Engineer: The target is the regulatory protein RecX from Burkholderiales: MWRASGRAPGSERRRVGGDTPSPERADATSAEATPRRPRPTLSLKGRALQLLSRREHSRLELERKLAAHEAEPGELARVLDDLQARGFIDEQRVIDSLLHQRAGRLGASRLRQELAAKGVDAEAAAHALAGLKDSEPARARALWLKRFGTPPADARERGRQMRFLLARGFSAEVAARAMRASNDDEDSQETA

The starting design is a 94-residue minibinder: EEEEEEEEEEIDDKLLEKLFLLLKKYFGNDVKIKRDGNNITITDKDGDELIIFIKGGYIVILGPNGDYKIFDAGDDPDKIDFREFLPFEIDEEQ

Predicted structure:
Amino acid sequence: MWRASGRAPGSERRRVGGDTPSPERADATSAEATPRRPRPTLSLKGRALQLLSRREHSRLELERKLAAHEAEPGELARVLDDLQARGFIDEQRVIDSLLHQRAGRLGASRLRQELAAKGVDAEAAAHALAGLKDSEPARARALWLKRFGTPPADARERGRQMRFLLARGFSAEVAARAMRASNDDEDSQETA
Amino acid sequence: EEEEEEEEEEIDDKLLEKLFLLLKKYFGNDVKIKRDGNNITITDKDGDELIIFIKGGYIVILGPNGDYKIFDAGDDPDKIDFREFLPFEIDEEQ
């Protein structure tokens, strides 16, 4: 059994000794640890740290996910201010995490929308997406190869393949290039 | 500034790997220790989990009930006494 959890049930031997509940004035340690052994109720900061352990979260995401757990007005803002000041919440890491996870399947239009939904500043998002511009055709081609693998045989199939790529945020130009018979052999398409 | 971000991520990754190896060395026979990307998860025989991760220049240790401790990642990880955070005592006469 984890030692801290074994102490969580309120078996506080150090407090049973009849000591008046004096403030912990002698606590000179700067370590930020869980407050005195409360009953097993997650603190707001503990909940935030649990979410952050799973992935990067924007401040907006944490506000939304933790709002129902705020005990009094302003508590959540103070917790998130502290976490942000310490670097647990970082806009650039949110951007990097989303792009790492999603850029292989989405074009710039959808990535911008997803970044905006997380509350990322529009200029920061635009800067990050500009860095992906050179790879977008290759990413669209890889997705197209995995999903279809065969150039469209007629206009109906072309429309279906185009809609698939556009829905994922690729531009029409990038999508059209992805659907060609050979992206690497542009000169050889002149025969018969 | 992008080079500084990559260097910090490499330092955090090296620190987490060092923590992982230390934990496996000292406790690997008594608990299940798993590294999943940026997290180390320690699971005891009762199924209680301890999560360790590095973020913002800090080492964060999360217990199963939301208990936590935060250490400066710039501190030497060899000086962290993990025995205070684990559900069992190891043999001190190693």

Analyst: Every structure and outcome here is a prediction from a modelled interface, not a measurement.

Engineer: What happens with Y68->F and I70->L in the binder?

Analyst: The modelled interface deteriorates sharply. In the starting design, these strand residues rest against the target, Y68 on helical K45 and L49, and I70 on loop residue F88. The variant has no reliable pose, so its contacts cannot say which mutation is responsible.

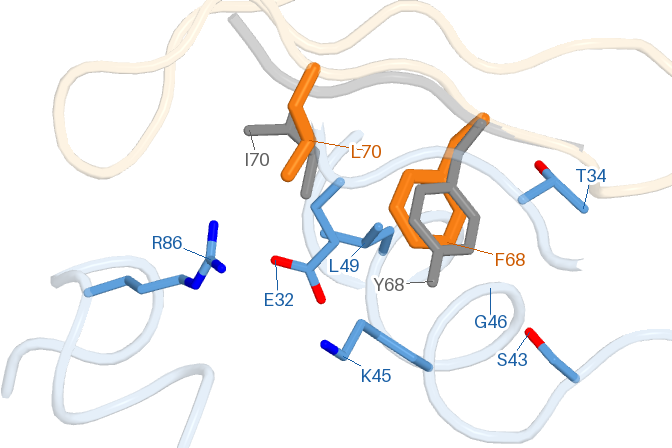
Y68->F and I70->L overlaid on the earlier pose near target K45, L49 and R86, with old side chains gray, new ones orange and target residues blue. These views use one predicted model apiece and draw its polar contacts as dashes; a bond that most other predictions lack is treated as absent in the text.

Engineer: Back on the starting design, how about I51->V with L62->I?

Analyst: The modelled interface deteriorates. Both strand positions keep their partners: 51 grazes target S53, and 62 lies against target L49 and Q50. The pose shifts, but the contacts do not explain the loss.

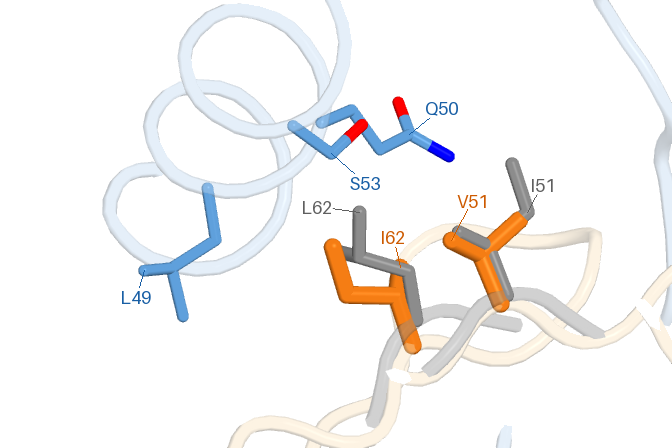
I51->V and L62->I beside target L49, Q50 and S53, with the old binder overlaid on the new pose.

Engineer: And I51->H with L86->D?

Analyst: That brings a large deterioration, with no dependable pose. Binder I51 only skims target S53, and L86, in a binder helix, only skims target W2. Replacing hydrophobic side chains with polar ones may disturb the binder's own packing, though that is an inference.

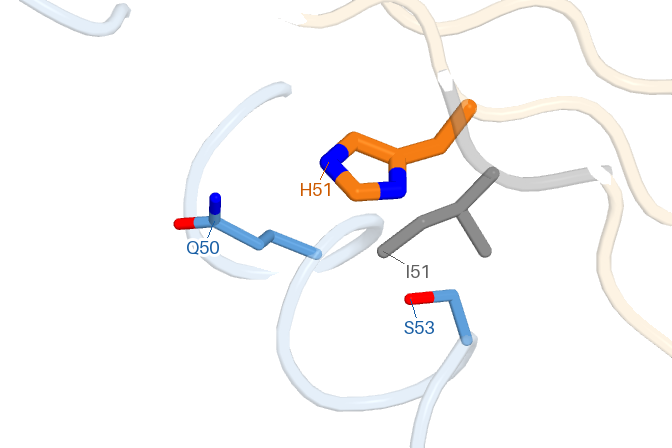
I51->H near target Q50 and S53.

Engineer: What do K55->R and L62->V do?

Analyst: The modelled interface deteriorates. Binder K55, on a strand, lays its chain against target L52 and F88 and forms a salt bridge with target E56, close to the like charge of target R93. Arginine keeps all this except the L52 packing, which gives way to a hydrogen bond with that residue's backbone. Binder V62 still meets target L49 and Q50. The pose shifts, and neither mutation can be blamed alone.

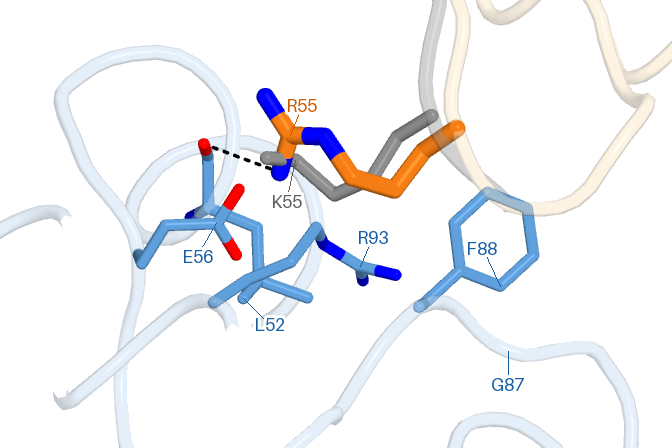
K55->R among target L52, E56, F88 and R93.

Engineer: How does F53->L fare with Y68->F?

Analyst: Here the modelled interface deteriorates too. Binder L53, on a strand, stays against target S53, while F68 keeps target K45 and L49 and adds G46. In the shifted pose, binder N65 also reaches target P40, so lost contacts are not the explanation. A smaller surface at 53 or the missing hydroxyl at 68 might matter.

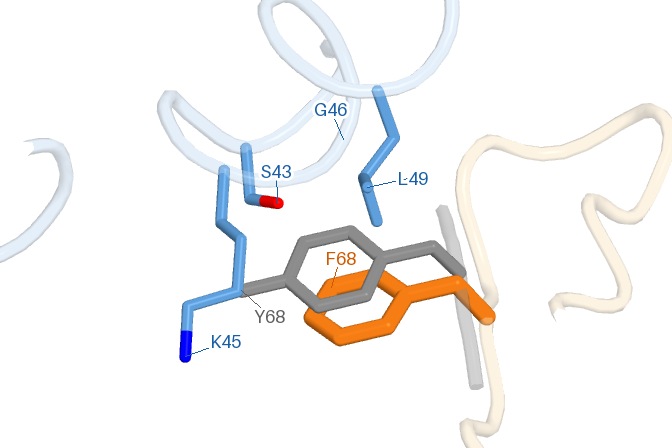
Y68->F beside target K45, G46 and L49, with the old binder overlaid on the new pose.

Engineer: What about Y68->W and E84->D?

Analyst: The modelled interface deteriorates greatly, and the binder's placement becomes uncertain. E84, in a binder helix, has only a glancing contact with target R3, which makes the bulkier ring against target K45 and L49 the likelier suspect. All the variants replacing Y68 so far do worse, though each carries another mutation.

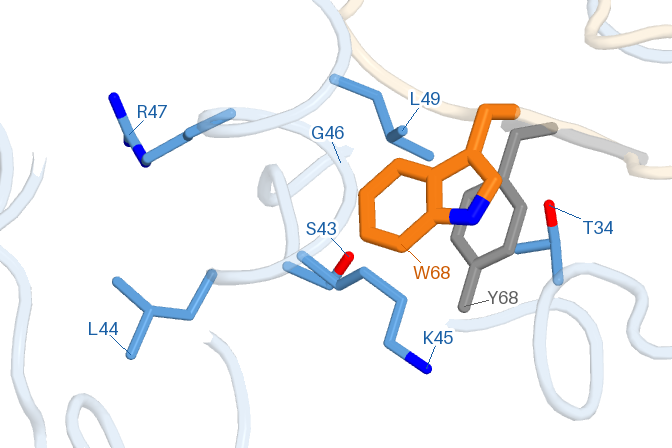
Y68->W overlaid on the earlier pose near target K45, G46 and L49.

Engineer: Suppose the mutations are E2->T and K55->N.

Analyst: The deterioration is large, and no trustworthy pose emerges. E2, in the binder's first helix, has no lasting target contact to lose. Asparagine at 55 is short and neutral, so it probably gives up both the salt bridge to target E56 and the packing on target L52 and F88.

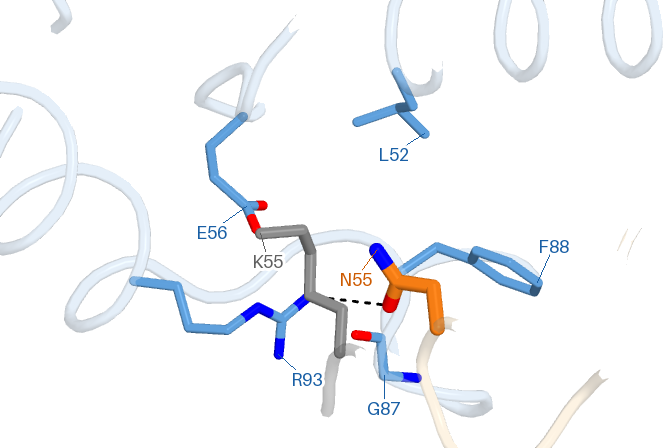
K55->N near target L52, E56, F88 and R93.

Engineer: What comes of G56->A with Y58->F?

Analyst: The modelled interface improves, and this variant becomes the running best. Binder loop residue G56 merely brushes target R86 and G87, whereas alanine sits against G87. On the adjoining strand, F58 keeps the tyrosine's contacts with target R86 and F88. The pose shift also separates binder E5 from the like charge of target D96. The added methyl may fill space beside the target's glycine, but the mutations share the credit.

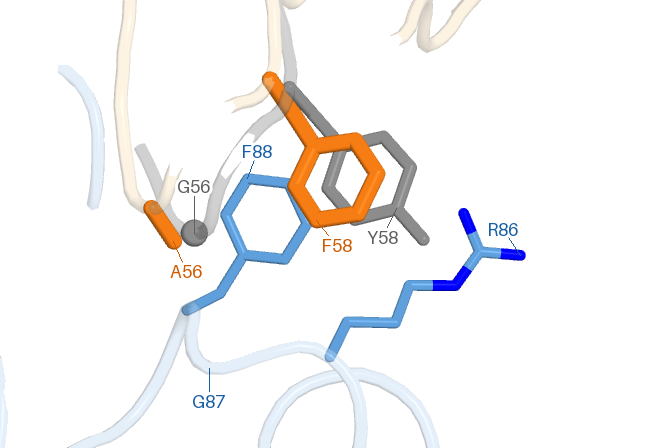
G56->A and Y58->F beside target R86, G87 and F88.

Engineer: With those carried forward, what do G47->E and K55->Y give?

Analyst: The modelled interface deteriorates severely, leaving no credible pose. Binder G47, on a strand, makes no steady contact with the target. Tyrosine at 55 could in principle cover target L52 and F88, but it cannot form the salt bridge with target E56, which suggests that the charge matters.

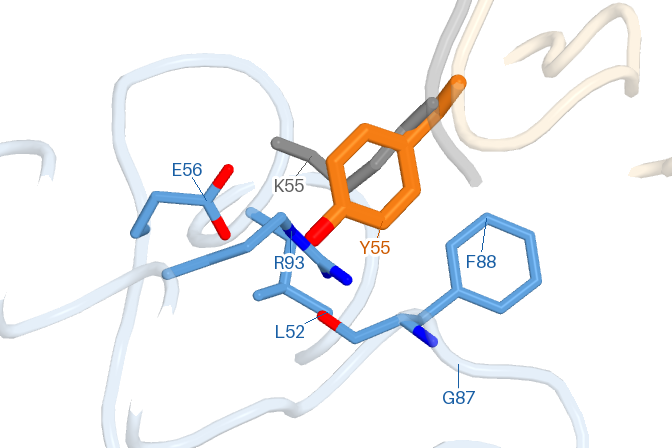
K55->Y overlaid on the earlier pose near target L52, E56, F88 and R93.

Engineer: And P64->Q with N65->A?

Analyst: The modelled interface is essentially unchanged, so the running best stays. Both binder loop residues lightly touch target L42 before and after. As the pose shifts, Q64 also grazes target Q50, and position 65 trades target T41 for P40. These contacts seem too light to count for much.

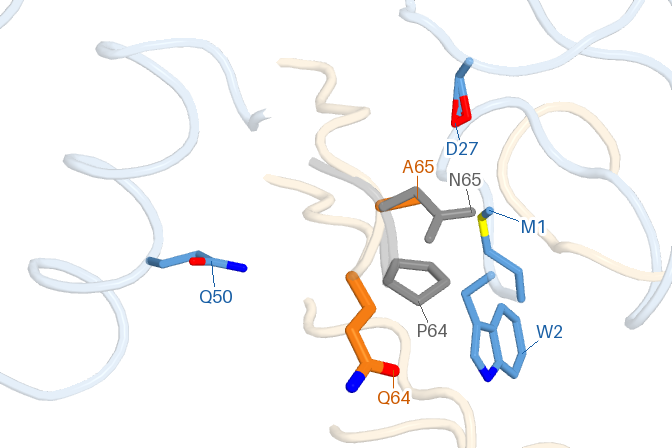
P64->Q and N65->A with target M1, W2, D27 and Q50, the old binder overlaid on the new pose.

Engineer: How about I51->T and K55->V?

Analyst: A large deterioration follows, with no reliable pose. Valine at 55 is too short to mimic lysine's packing on target L52 and F88 and has no charge for target E56. Threonine also adds polarity at binder 51, on the fringe of target S53, so either mutation could contribute.

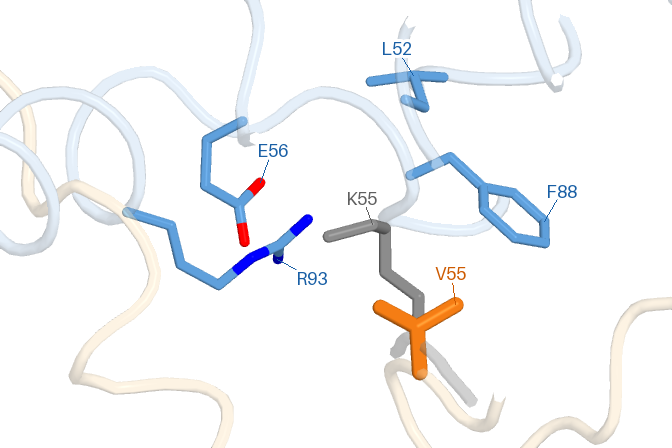
K55->V overlaid on the earlier pose near target L52, E56, F88 and R93.

Engineer: What do G66->A and E92->Y do?

Analyst: The modelled interface improves, making this the running best. Binder G66, on a strand, has a backbone hydrogen bond to target S43; alanine instead nestles against target L42, G46 and R47. Position 92, in the binder's tail, has no steady target contact either way. The new packing is the likelier cause, although it is not isolated, and the gain comes despite the shifted pose returning binder E5 to the vicinity of target D96.

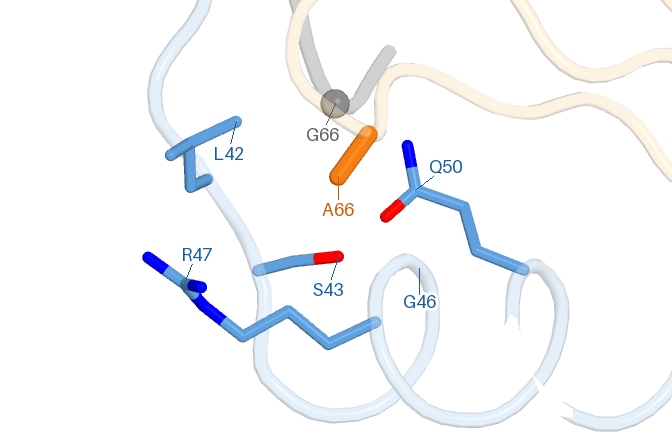
G66->A beside target L42, S43, G46 and R47, with the old binder overlaid on the new pose.

Engineer: Building on that, what about D46->E and L62->F?

Analyst: The modelled interface holds about level, and neither is kept. Binder loop position 46 stays clear of the target, and F62 meets target L49 and Q50 as leucine does. With the pose shift, binder F53 gains target L52 and F88, while binder A66 exchanges target G46 for P40. The ring seems to be accommodated without net benefit.

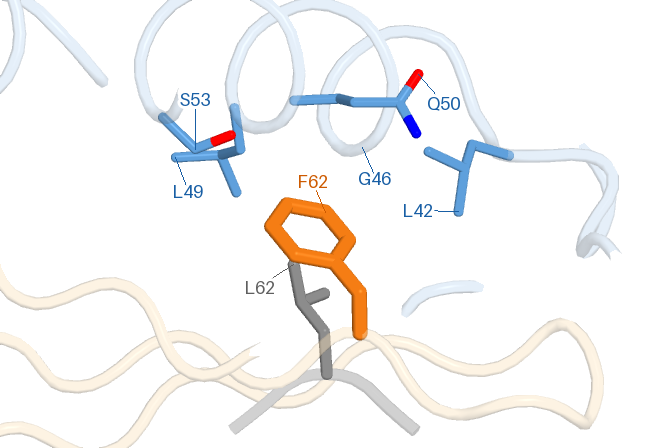
L62->F near target L49, Q50 and S53, with the old binder overlaid on the new pose.

Engineer: And A66->Y with I70->T?

Analyst: There is little change in the modelled interface, so the running best stands. Binder Y66 gives up alanine's packing on target L42, G46 and R47 and only brushes P40, while T70 loses isoleucine's contact with target L49. The binder adopts a different pose, and these contacts do not explain why it fares as well.

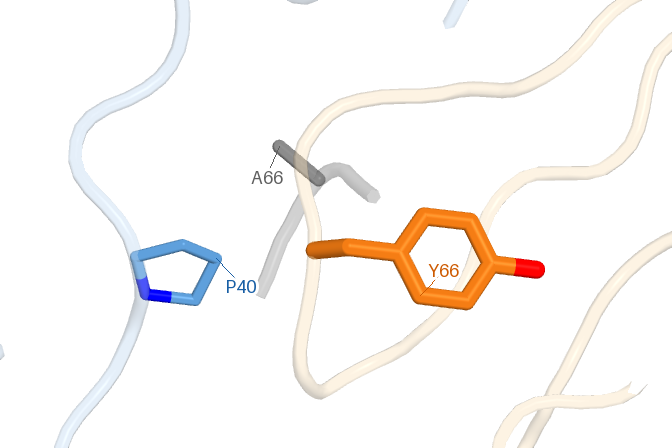
A66->Y near target P40, with the old binder overlaid on the new pose.

Engineer: What happens with E5->R and L62->V?

Analyst: The modelled interface improves, and both are kept. In the binder's first helix, R5 turns a like-charge encounter with target D96 into a salt bridge. Binder V62 keeps target Q50 and swaps L49 for L42. The pose shifts, bringing binder F53 onto target L49 and L52 and binder P64 onto target P40, while binder F58 leaves target R86 and binder A66 leaves target G46. The charge reversal is an appealing explanation, since L62->V also appears in a variant that does worse, but neither mutation is tested alone.

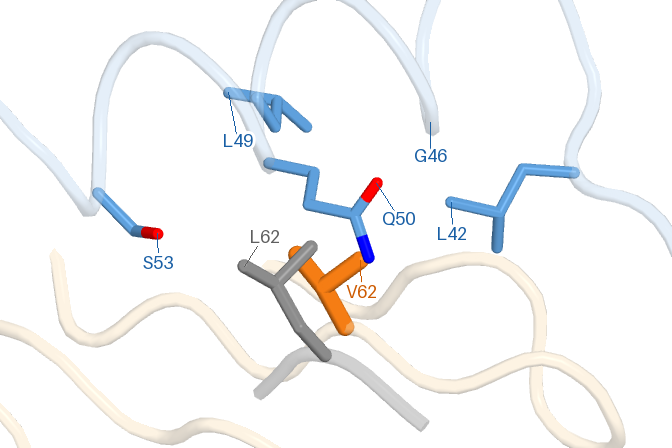
L62->V among target L42, L49 and Q50.

Engineer: Which design is best overall?

Analyst: That last variant, with E5->R, G56->A, Y58->F, L62->V, G66->A and E92->Y. Its modelled interface is confident and greatly improved over the start: EEEEREEEEEIDDKLLEKLFLLLKKYFGNDVKIKRDGNNITITDKDGDELIIFIKAGFIVIVGPNADYKIFDAGDDPDKIDFREFLPFEIDYEQ

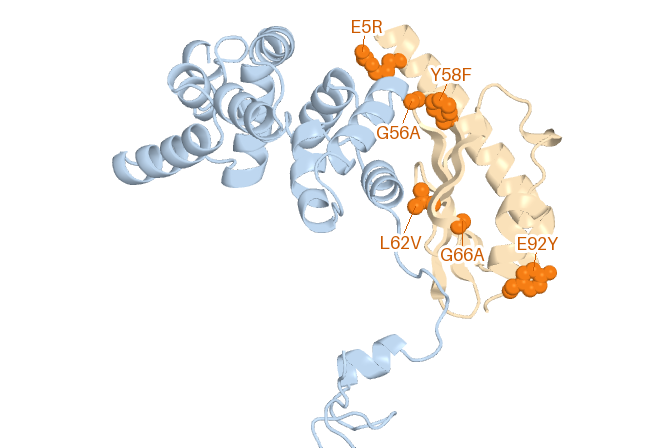
The final complex, with the target pale blue, the binder pale orange and side chains that differ from the start as orange spheres.

Engineer: So what does this target want from a binder?

Analyst: The predictions favor a hydrophobic sheet face over target L49, L52 and F88, supplied by binder F53, F58, V60, Y68 and I70, with V62 against target L42 and Q50. They favor lysine at binder 55, combining packing with a salt bridge to target E56, and a positive residue at binder 5 facing target D96. Binder N39 and D67 add hydrogen bonds to target S53 and S43, and alanines at binder 56 and 66 each accompany a gain.

They disfavor neutral replacements at 55, polar residues at 51 and other aromatics at 68. Since every variant pairs its mutations, these preferences remain inferences.